Interviewer: The target is a VOC domain-containing protein with this sequence: MSIPKLAGIDHCHLNVDDLAQAVKWYERVLGFSVVEALAFWNEDGKGPLTLEDANATTRLALFTAQGRSKGIAFLATGEQFIAWLEHFEHLNIKTVLADHGVTFSIYFKDNSGNSHEITSHDYTQIKTVYPQVLLGSNTAKKS

The starting design is a 92-residue minibinder: GPTMLEILLNADDFDEDEVKAELAKDPDIVEEFARQISNAPDDLSPSQQGKLSRLVLVAIDVILDYMEKGVNFTDPDNPLFQVGNTVYQNVR

Computed backbone of the complex, before any changes:
Amino acid sequence: MSIPKLAGIDHCHLNVDDLAQAVKWYERVLGFSVVEALAFWNEDGKGPLTLEDANATTRLALFTAQGRSKGIAFLATGEQFIAWLEHFEHLNIKTVLADHGVTFSIYFKDNSGNSHEITSHDYTQIKTVYPQVLLGSNTAKKS
Amino acid sequence: GPTMLEILLNADDFDEDEVKAELAKDPDIVEEFARQISNAPDDLSPSQQGKLSRLVLVAIDVILDYMEKGVNFTDPDNPLFQVGNTVYQNVR
Repeated sequence: MSIPKLAGIDHCHLNVDDLAQAVKWYERVLGFSVVEALAFWNEDGKGPLTLEDANATTRLALFTAQGRSKGIAFLATGEQFIAWLEHFEHLNIKTVLADHGVTFSIYFKDNSGNSHEITSHDYTQIKTVYPQVLLGSNTAKKS
Repeated sequence: GPTMLEILLNADDFDEDEVKAELAKDPDIVEEFARQISNAPDDLSPSQQGKLSRLVLVAIDVILDYMEKGVNFTDPDNPLFQVGNTVYQNVR
């Protein structure tokens, strides 16, 4: 008997300060949009408001509640990673670019103070573009 | 005396919120902490490596908070270096 498989992650829960302002931020900055078929769950303002990214690969369930998680690490290819950093610069989003020795990450916050990350495992490609970034490199396993 | 990083790596445990509060007292504090991280020994125990990973995330959180407040890390001789809206670590 084998352990059953999952098909993936359907969504993550996220607490925001204001649903309408969060929707605008996530639309403008990360390209998410409201999943209209599920919007009835938020009809009373208390149930989740579900967003989905442009490729329908990731969903967020937004609530107006206290507490902030350490966030979500979104996956990117090396080409996507470089493009995301350029996109954030164009939008004046404050970021930290971190070289973790085996991966790179872009750290940022949403408009409610939730911390997020875009991570890429295409280390050599990104290192070629950003060779002087070593924040966190001493935590990486040396080979 | 020992650095903040040395104290934290050798402690039984620490509270990330208390560390964040300490790093948030002055931009120079988080910048010096980033220098200590860059110079961390290669021979850390597995427990210390775990603590270091947690502390790197706390430092990044504080750096982002400072940038939102309008602090710029533009001195190229420092361990943190800002270009536009992005902070990089400048290794010497």

Where do they meet?

Designer: Along an exposed strand of the target and the sheet beside it. Every structure and binding outcome here is computed, and none is measured. The binder's second strand pairs, through the backbone of Val87, with target Thr95 and Leu97. Its fourth helix lays Leu57, Ile60, Ile63 and Leu64 over the patch around target Val96 and Tyr107, while binder Asp61 and Asp65 form salt bridges with target Lys109.

Interviewer: With that design as the reference, does Asp42His/Leu64Gly impair binding?

Designer: Yes, predicted binding is severely impaired, and no reliable pose emerges. Binder Asp42 lies in a loop without lasting target contact, whereas Leu64 nestles against target Thr95, Val96, Tyr107, Phe108 and Lys109. Glycine removes that side chain and tends to loosen helices, so it is the likelier cause, though the pair doesn't isolate it.

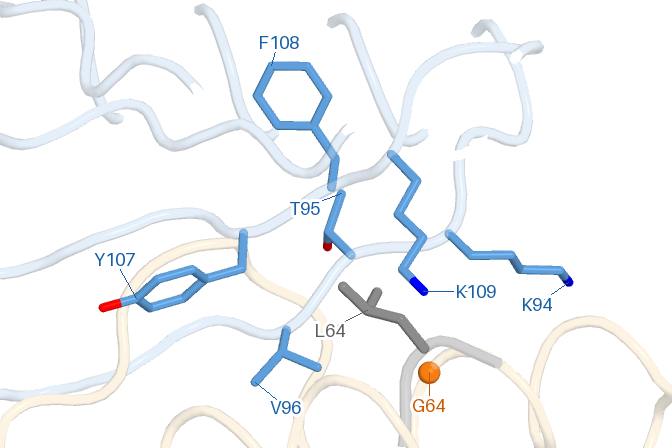
Leu64Gly laid onto the reference pose, with the old side chain gray, the new residue orange, and target residues including Val96 and Tyr107 blue. Each close-up shows one of several predicted models, with close polar atoms joined by dashes; some don't hold up in repeat predictions, and the text doesn't count them.

Interviewer: Is the Asp61Leu/Asp65Tyr mutant predicted to bind more strongly?

Designer: No, it appears to bind far more weakly and cannot be placed with confidence. Both helix aspartates give way to uncharged, bulkier residues, which presumably leaves target Lys109 without its salt-bridge partners.

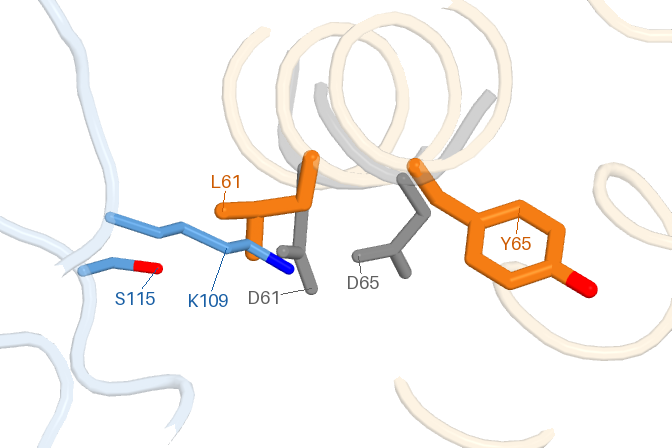
Asp61Leu/Asp65Tyr laid onto the reference pose, beside target Lys109 and Ser115.

Interviewer: How would you classify Leu64Glu for affinity: enhancing, neutral or detrimental?

Designer: Strongly detrimental, in the prediction. The binder adopts a different pose, where the glutamate lies against target Lys94 and forms a salt bridge with it. A charge probably fits poorly in leucine's largely nonpolar seat by target Val96 and Tyr107, and the new bridge doesn't compensate.

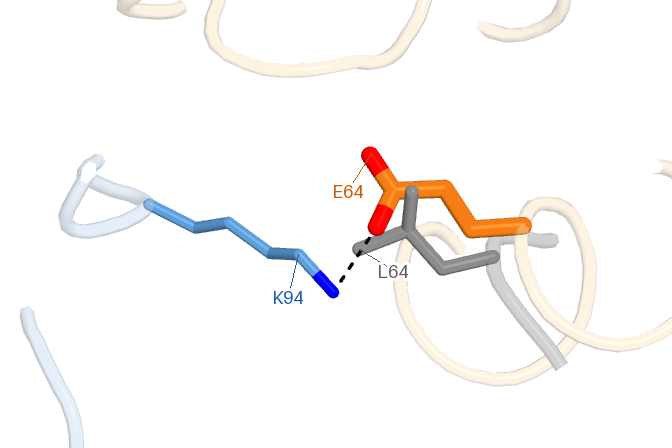
Leu64Glu beside target Lys94, with the old binder laid onto the new pose.

Interviewer: What does Thr86Leu do to the strength of the complex?

Designer: It is predicted to weaken it. Threonine, in the binder's second strand, hydrogen-bonds to target Thr95. Leucine only grazes target Leu134, in a changed pose. The missing hydroxyl may be what helps hold the strands in register.

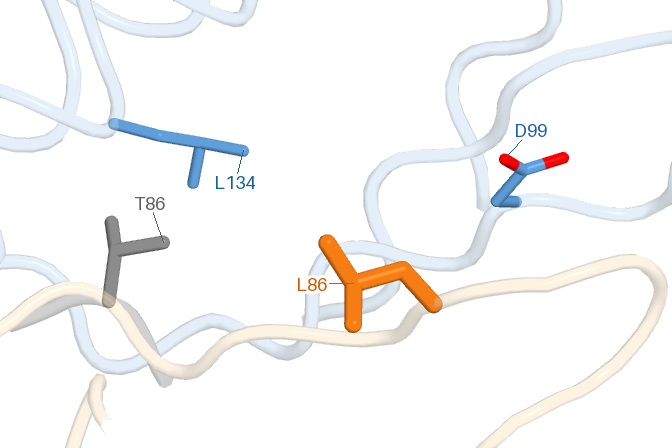
Thr86Leu with target Asp99 and Leu134, the old binder laid onto the new pose.

Interviewer: Does the Val91Lys mutant outperform the reference?

Designer: No, they are expected to perform about alike. The pose shifts, but neither residue keeps a steady hold on the target from this binder loop, which may explain the tolerance. Valine stays.

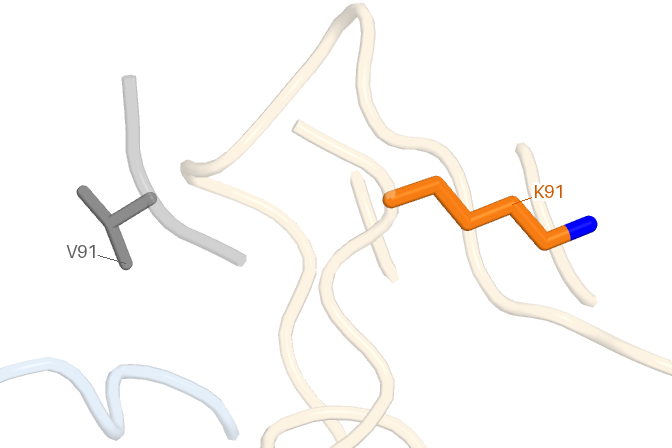
Val91Lys, with the old binder laid onto the new pose and no target residue near enough to draw.

Interviewer: Does Leu64Val/Asp65Glu impair binding?

Designer: Yes, modelled binding drops sharply, with no dependable pose. Both helix substitutions preserve chemical character but alter reach. Valine may fall short of the patch around target Tyr107, and glutamate may misplace the charge that meets target Lys109. This mutant can't separate the two.

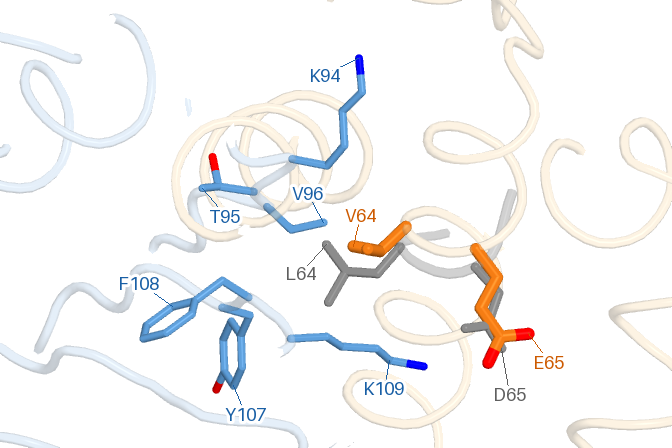
Leu64Val/Asp65Glu laid onto the reference pose, facing target Val96, Tyr107 and Lys109.

Interviewer: Is Asp65Pro predicted to bind more strongly?

Designer: No, it appears much weaker, and its placement is uncertain. Proline cannot form the salt bridge to target Lys109, and it lacks the backbone amide hydrogen that a helix relies on. Either loss could be responsible.

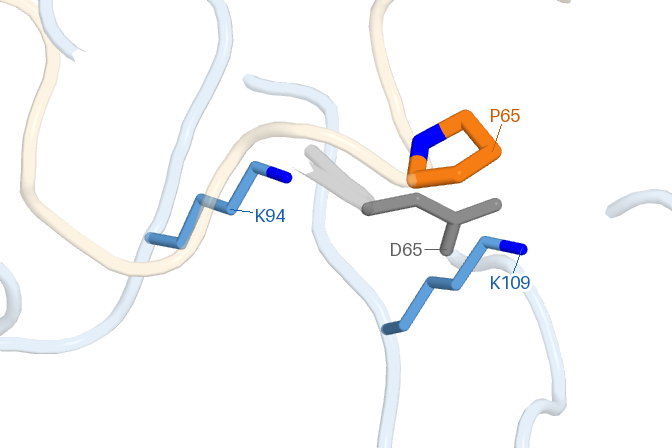
Asp65Pro with target Lys94 and Lys109.

Interviewer: Is Tyr66Phe enhancing, neutral or detrimental?

Designer: Enhancing for predicted affinity, so this mutant becomes the reference. It removes a hydroxyl from the binder's fourth helix. Neither ring consistently touches the target, so the contacts don't explain the gain.

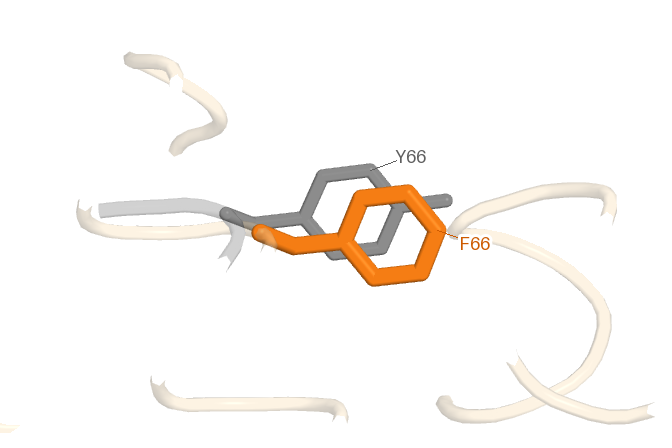
Tyr66Phe, with no target residue close enough to draw.

Interviewer: With Phe66 carried forward, what does Asn78Gly do to the complex?

Designer: It weakens the modelled complex. This binder loop position has no stable target contact before or after. The pose shifts, bringing binder Phe81 against target Gln132 and binder Tyr88 against target Val133. Those additions don't account for a loss; perhaps glycine makes the loop too flexible.

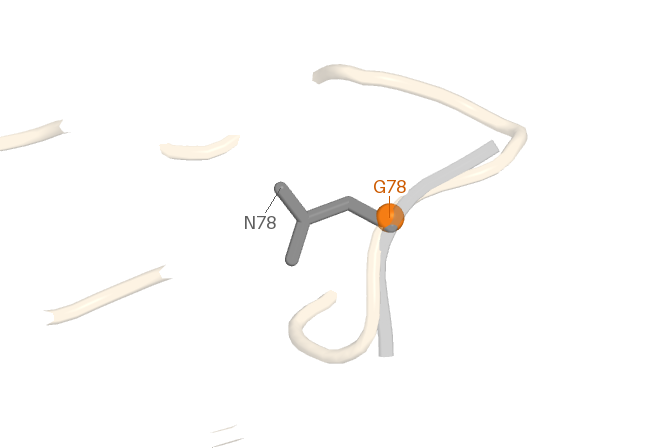
Asn78Gly, with the old binder laid onto the new pose and no target residue within drawing range.

Interviewer: Does Met67Gln outperform the reference?

Designer: No, it is predicted to underperform by a wide margin. Like methionine, glutamine reaches from the fourth helix to rest on target Lys94, and it adds a hydrogen bond to the backbone of target Thr95. One possibility is that stripping water from the polar amide costs more than that bond repays.

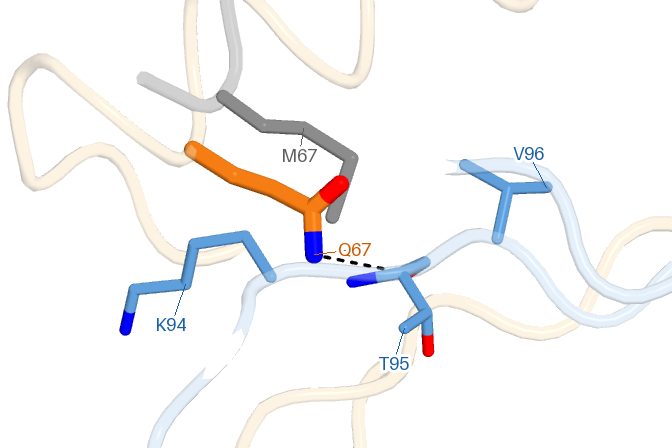
Met67Gln with target Lys94, Thr95 and Val96.

Interviewer: Does Asp61Asn/Asp65Pro impair binding?

Designer: Yes, computed binding is greatly impaired, with no convincing pose. Both charges facing target Lys109 are gone, and proline enters the helix. Since Asp65Pro is already very damaging alone, this says little about the asparagine.

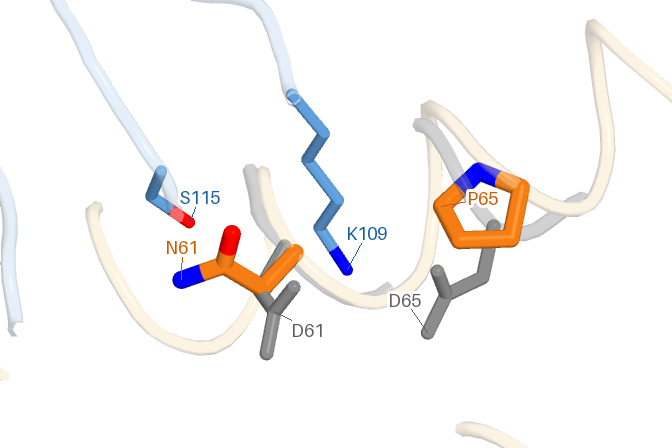
Asp61Asn/Asp65Pro laid onto the reference pose, near target Lys109 and Ser115.

Interviewer: Is Asp61Tyr predicted to bind more strongly?

Designer: No, it appears far weaker. Tyrosine trades the salt bridge with target Lys109 for packing against target Lys70 and Ser115, plus a hydrogen bond to the Lys70 backbone. As the pose shifts, binder Asn85 loses its packing against target Glu89, and binder Lys20 no longer sits near the like charge of Lys109. Even that relief isn't enough, which suggests the salt bridge matters considerably.

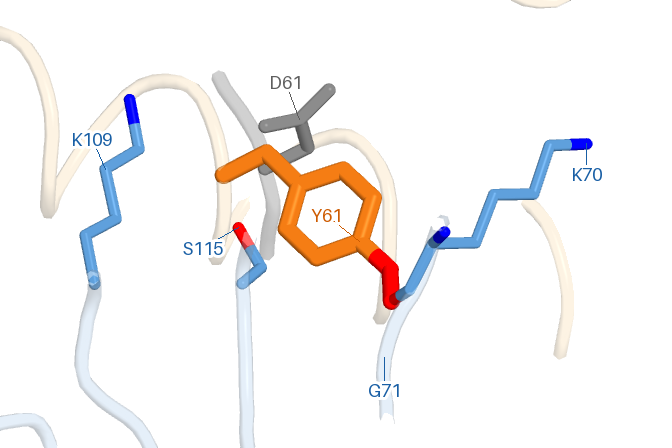
Asp61Tyr with target Lys70, Gly71, Lys109 and Ser115.

Interviewer: How would you classify Met67Leu/Thr86Arg?

Designer: Detrimental to predicted affinity. Leucine keeps the helix's contact with target Lys94. On the strand, arginine gives up threonine's hydrogen bond to target Thr95 and its contact with target Leu134. It instead lies against target Leu85 and Leu97, hydrogen-bonds to the Leu85 backbone and forms a salt bridge with target Glu89, against which binder Asn85 stops packing. Losing threonine's hydrogen bond echoes Thr86Leu, but either substitution could contribute.

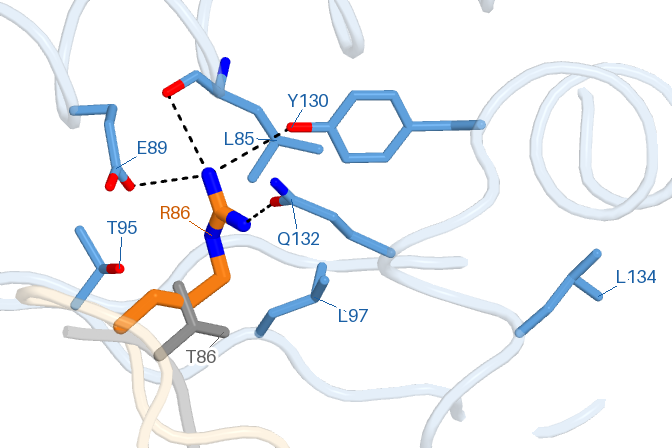
Thr86Arg with target residues including Leu85, Glu89, Thr95, Leu97 and Leu134.

Interviewer: What does Leu64Val alone do to the complex?

Designer: It is predicted to weaken it drastically, leaving no trustworthy pose. Valine is shorter than leucine, branches nearer the backbone and suits helices less well. Together with the glycine and glutamate mutants, this suggests the patch around target Val96 and Tyr107 needs leucine's shape as well as its nonpolar character.

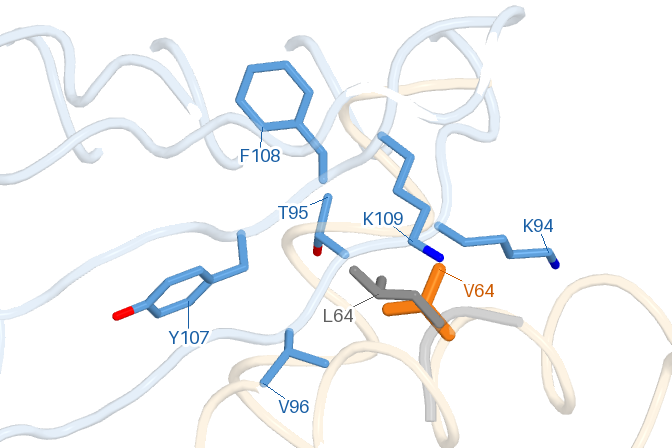
Leu64Val laid onto the reference pose, facing target Thr95, Val96, Tyr107 and Phe108.

Interviewer: Does Glu68Thr/Asn85Tyr outperform the reference?

Designer: No, its expected binding is far poorer, and the pose is unresolved. Binder Glu68, in the fourth helix, only brushes target Lys94. Binder Asn85, in the loop before the second strand, hydrogen-bonds to target Glu89, Asn92 and Lys94 and pairs its backbone with target Thr95. A bulky ring plausibly disrupts that network, although the threonine can't be ruled out.

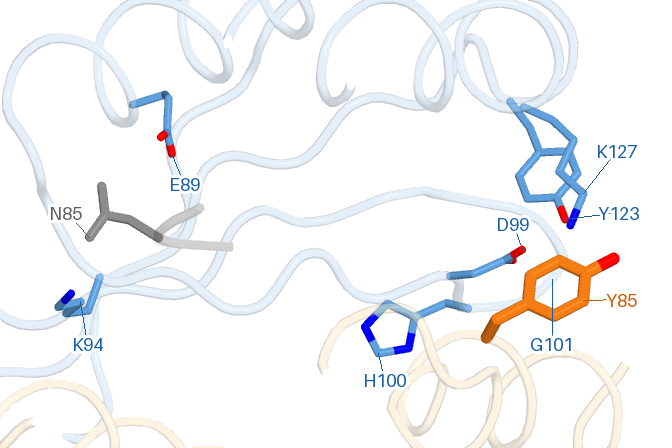
Asn85Tyr laid onto the reference pose, with target residues including Glu89 and Lys94.

Interviewer: Does Leu52Lys/Gln89Trp impair binding?

Designer: No, it greatly improves predicted binding and becomes the reference. Binder position 52, in the fourth helix, has no persistent target contact either way. In the second strand, tryptophan keeps glutamine's backbone hydrogen bonds to target Leu97 and Asp99. Elsewhere, binder Glu16 gains a salt bridge with target Lys70, and binder Glu68 and Val83 settle against target Lys94 and Asn138 respectively, while binder Val91 loses its packing against target His100. The benefit may be indirect, and neither substitution can be credited alone.

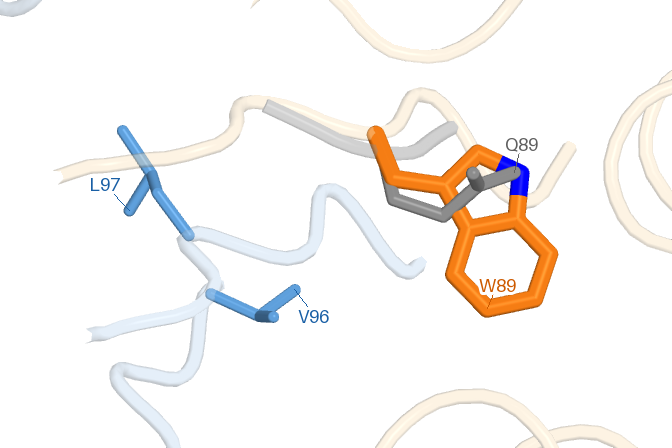
Gln89Trp with target Val96 and Leu97.

Interviewer: Which design is best overall?

Designer: Leu52Lys/Tyr66Phe/Gln89Trp, which has a confidently modelled interface and is predicted to bind far better than the start. Its sequence is: GPTMLEILLNADDFDEDEVKAELAKDPDIVEEFARQISNAPDDLSPSQQGKKSRLVLVAIDVILDFMEKGVNFTDPDNPLFQVGNTVYWNVR

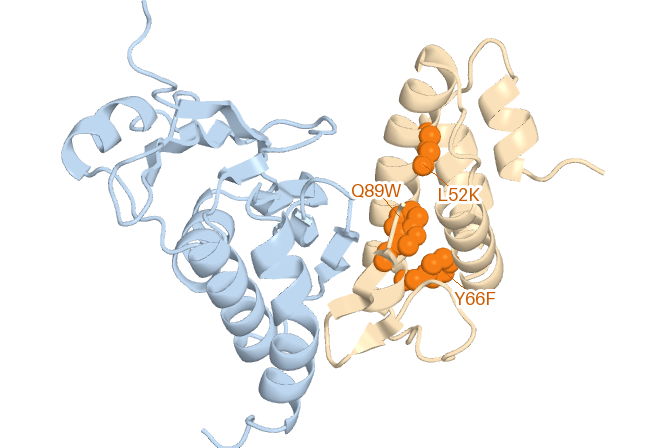
The whole final complex, with the target pale blue, the binder pale orange and the side chains that differ from the start as orange spheres.

Interviewer: So what does this target want from a binder?

Designer: The predictions favor a helix with a nonpolar face over target Val96 and Tyr107, centered on binder Leu64 and accompanied by Leu57, Ile60 and Ile63. They favor aspartates at binder positions 61 and 65 for target Lys109, and methionine over glutamine at 67 against target Lys94. Alongside, they favor a strand that pairs with target Thr95, Leu97 and Asp99, led in by the small hydrogen-bonding side chains of binder Asn85 and Thr86.

The predicted gains come from substitutions that leave all those side chains in place. The changes to avoid are shrinking or charging Leu64, removing the aspartates' charges, putting proline in the helix, and replacing Asn85 or Thr86 with something bulky, even when a replacement offers new contacts.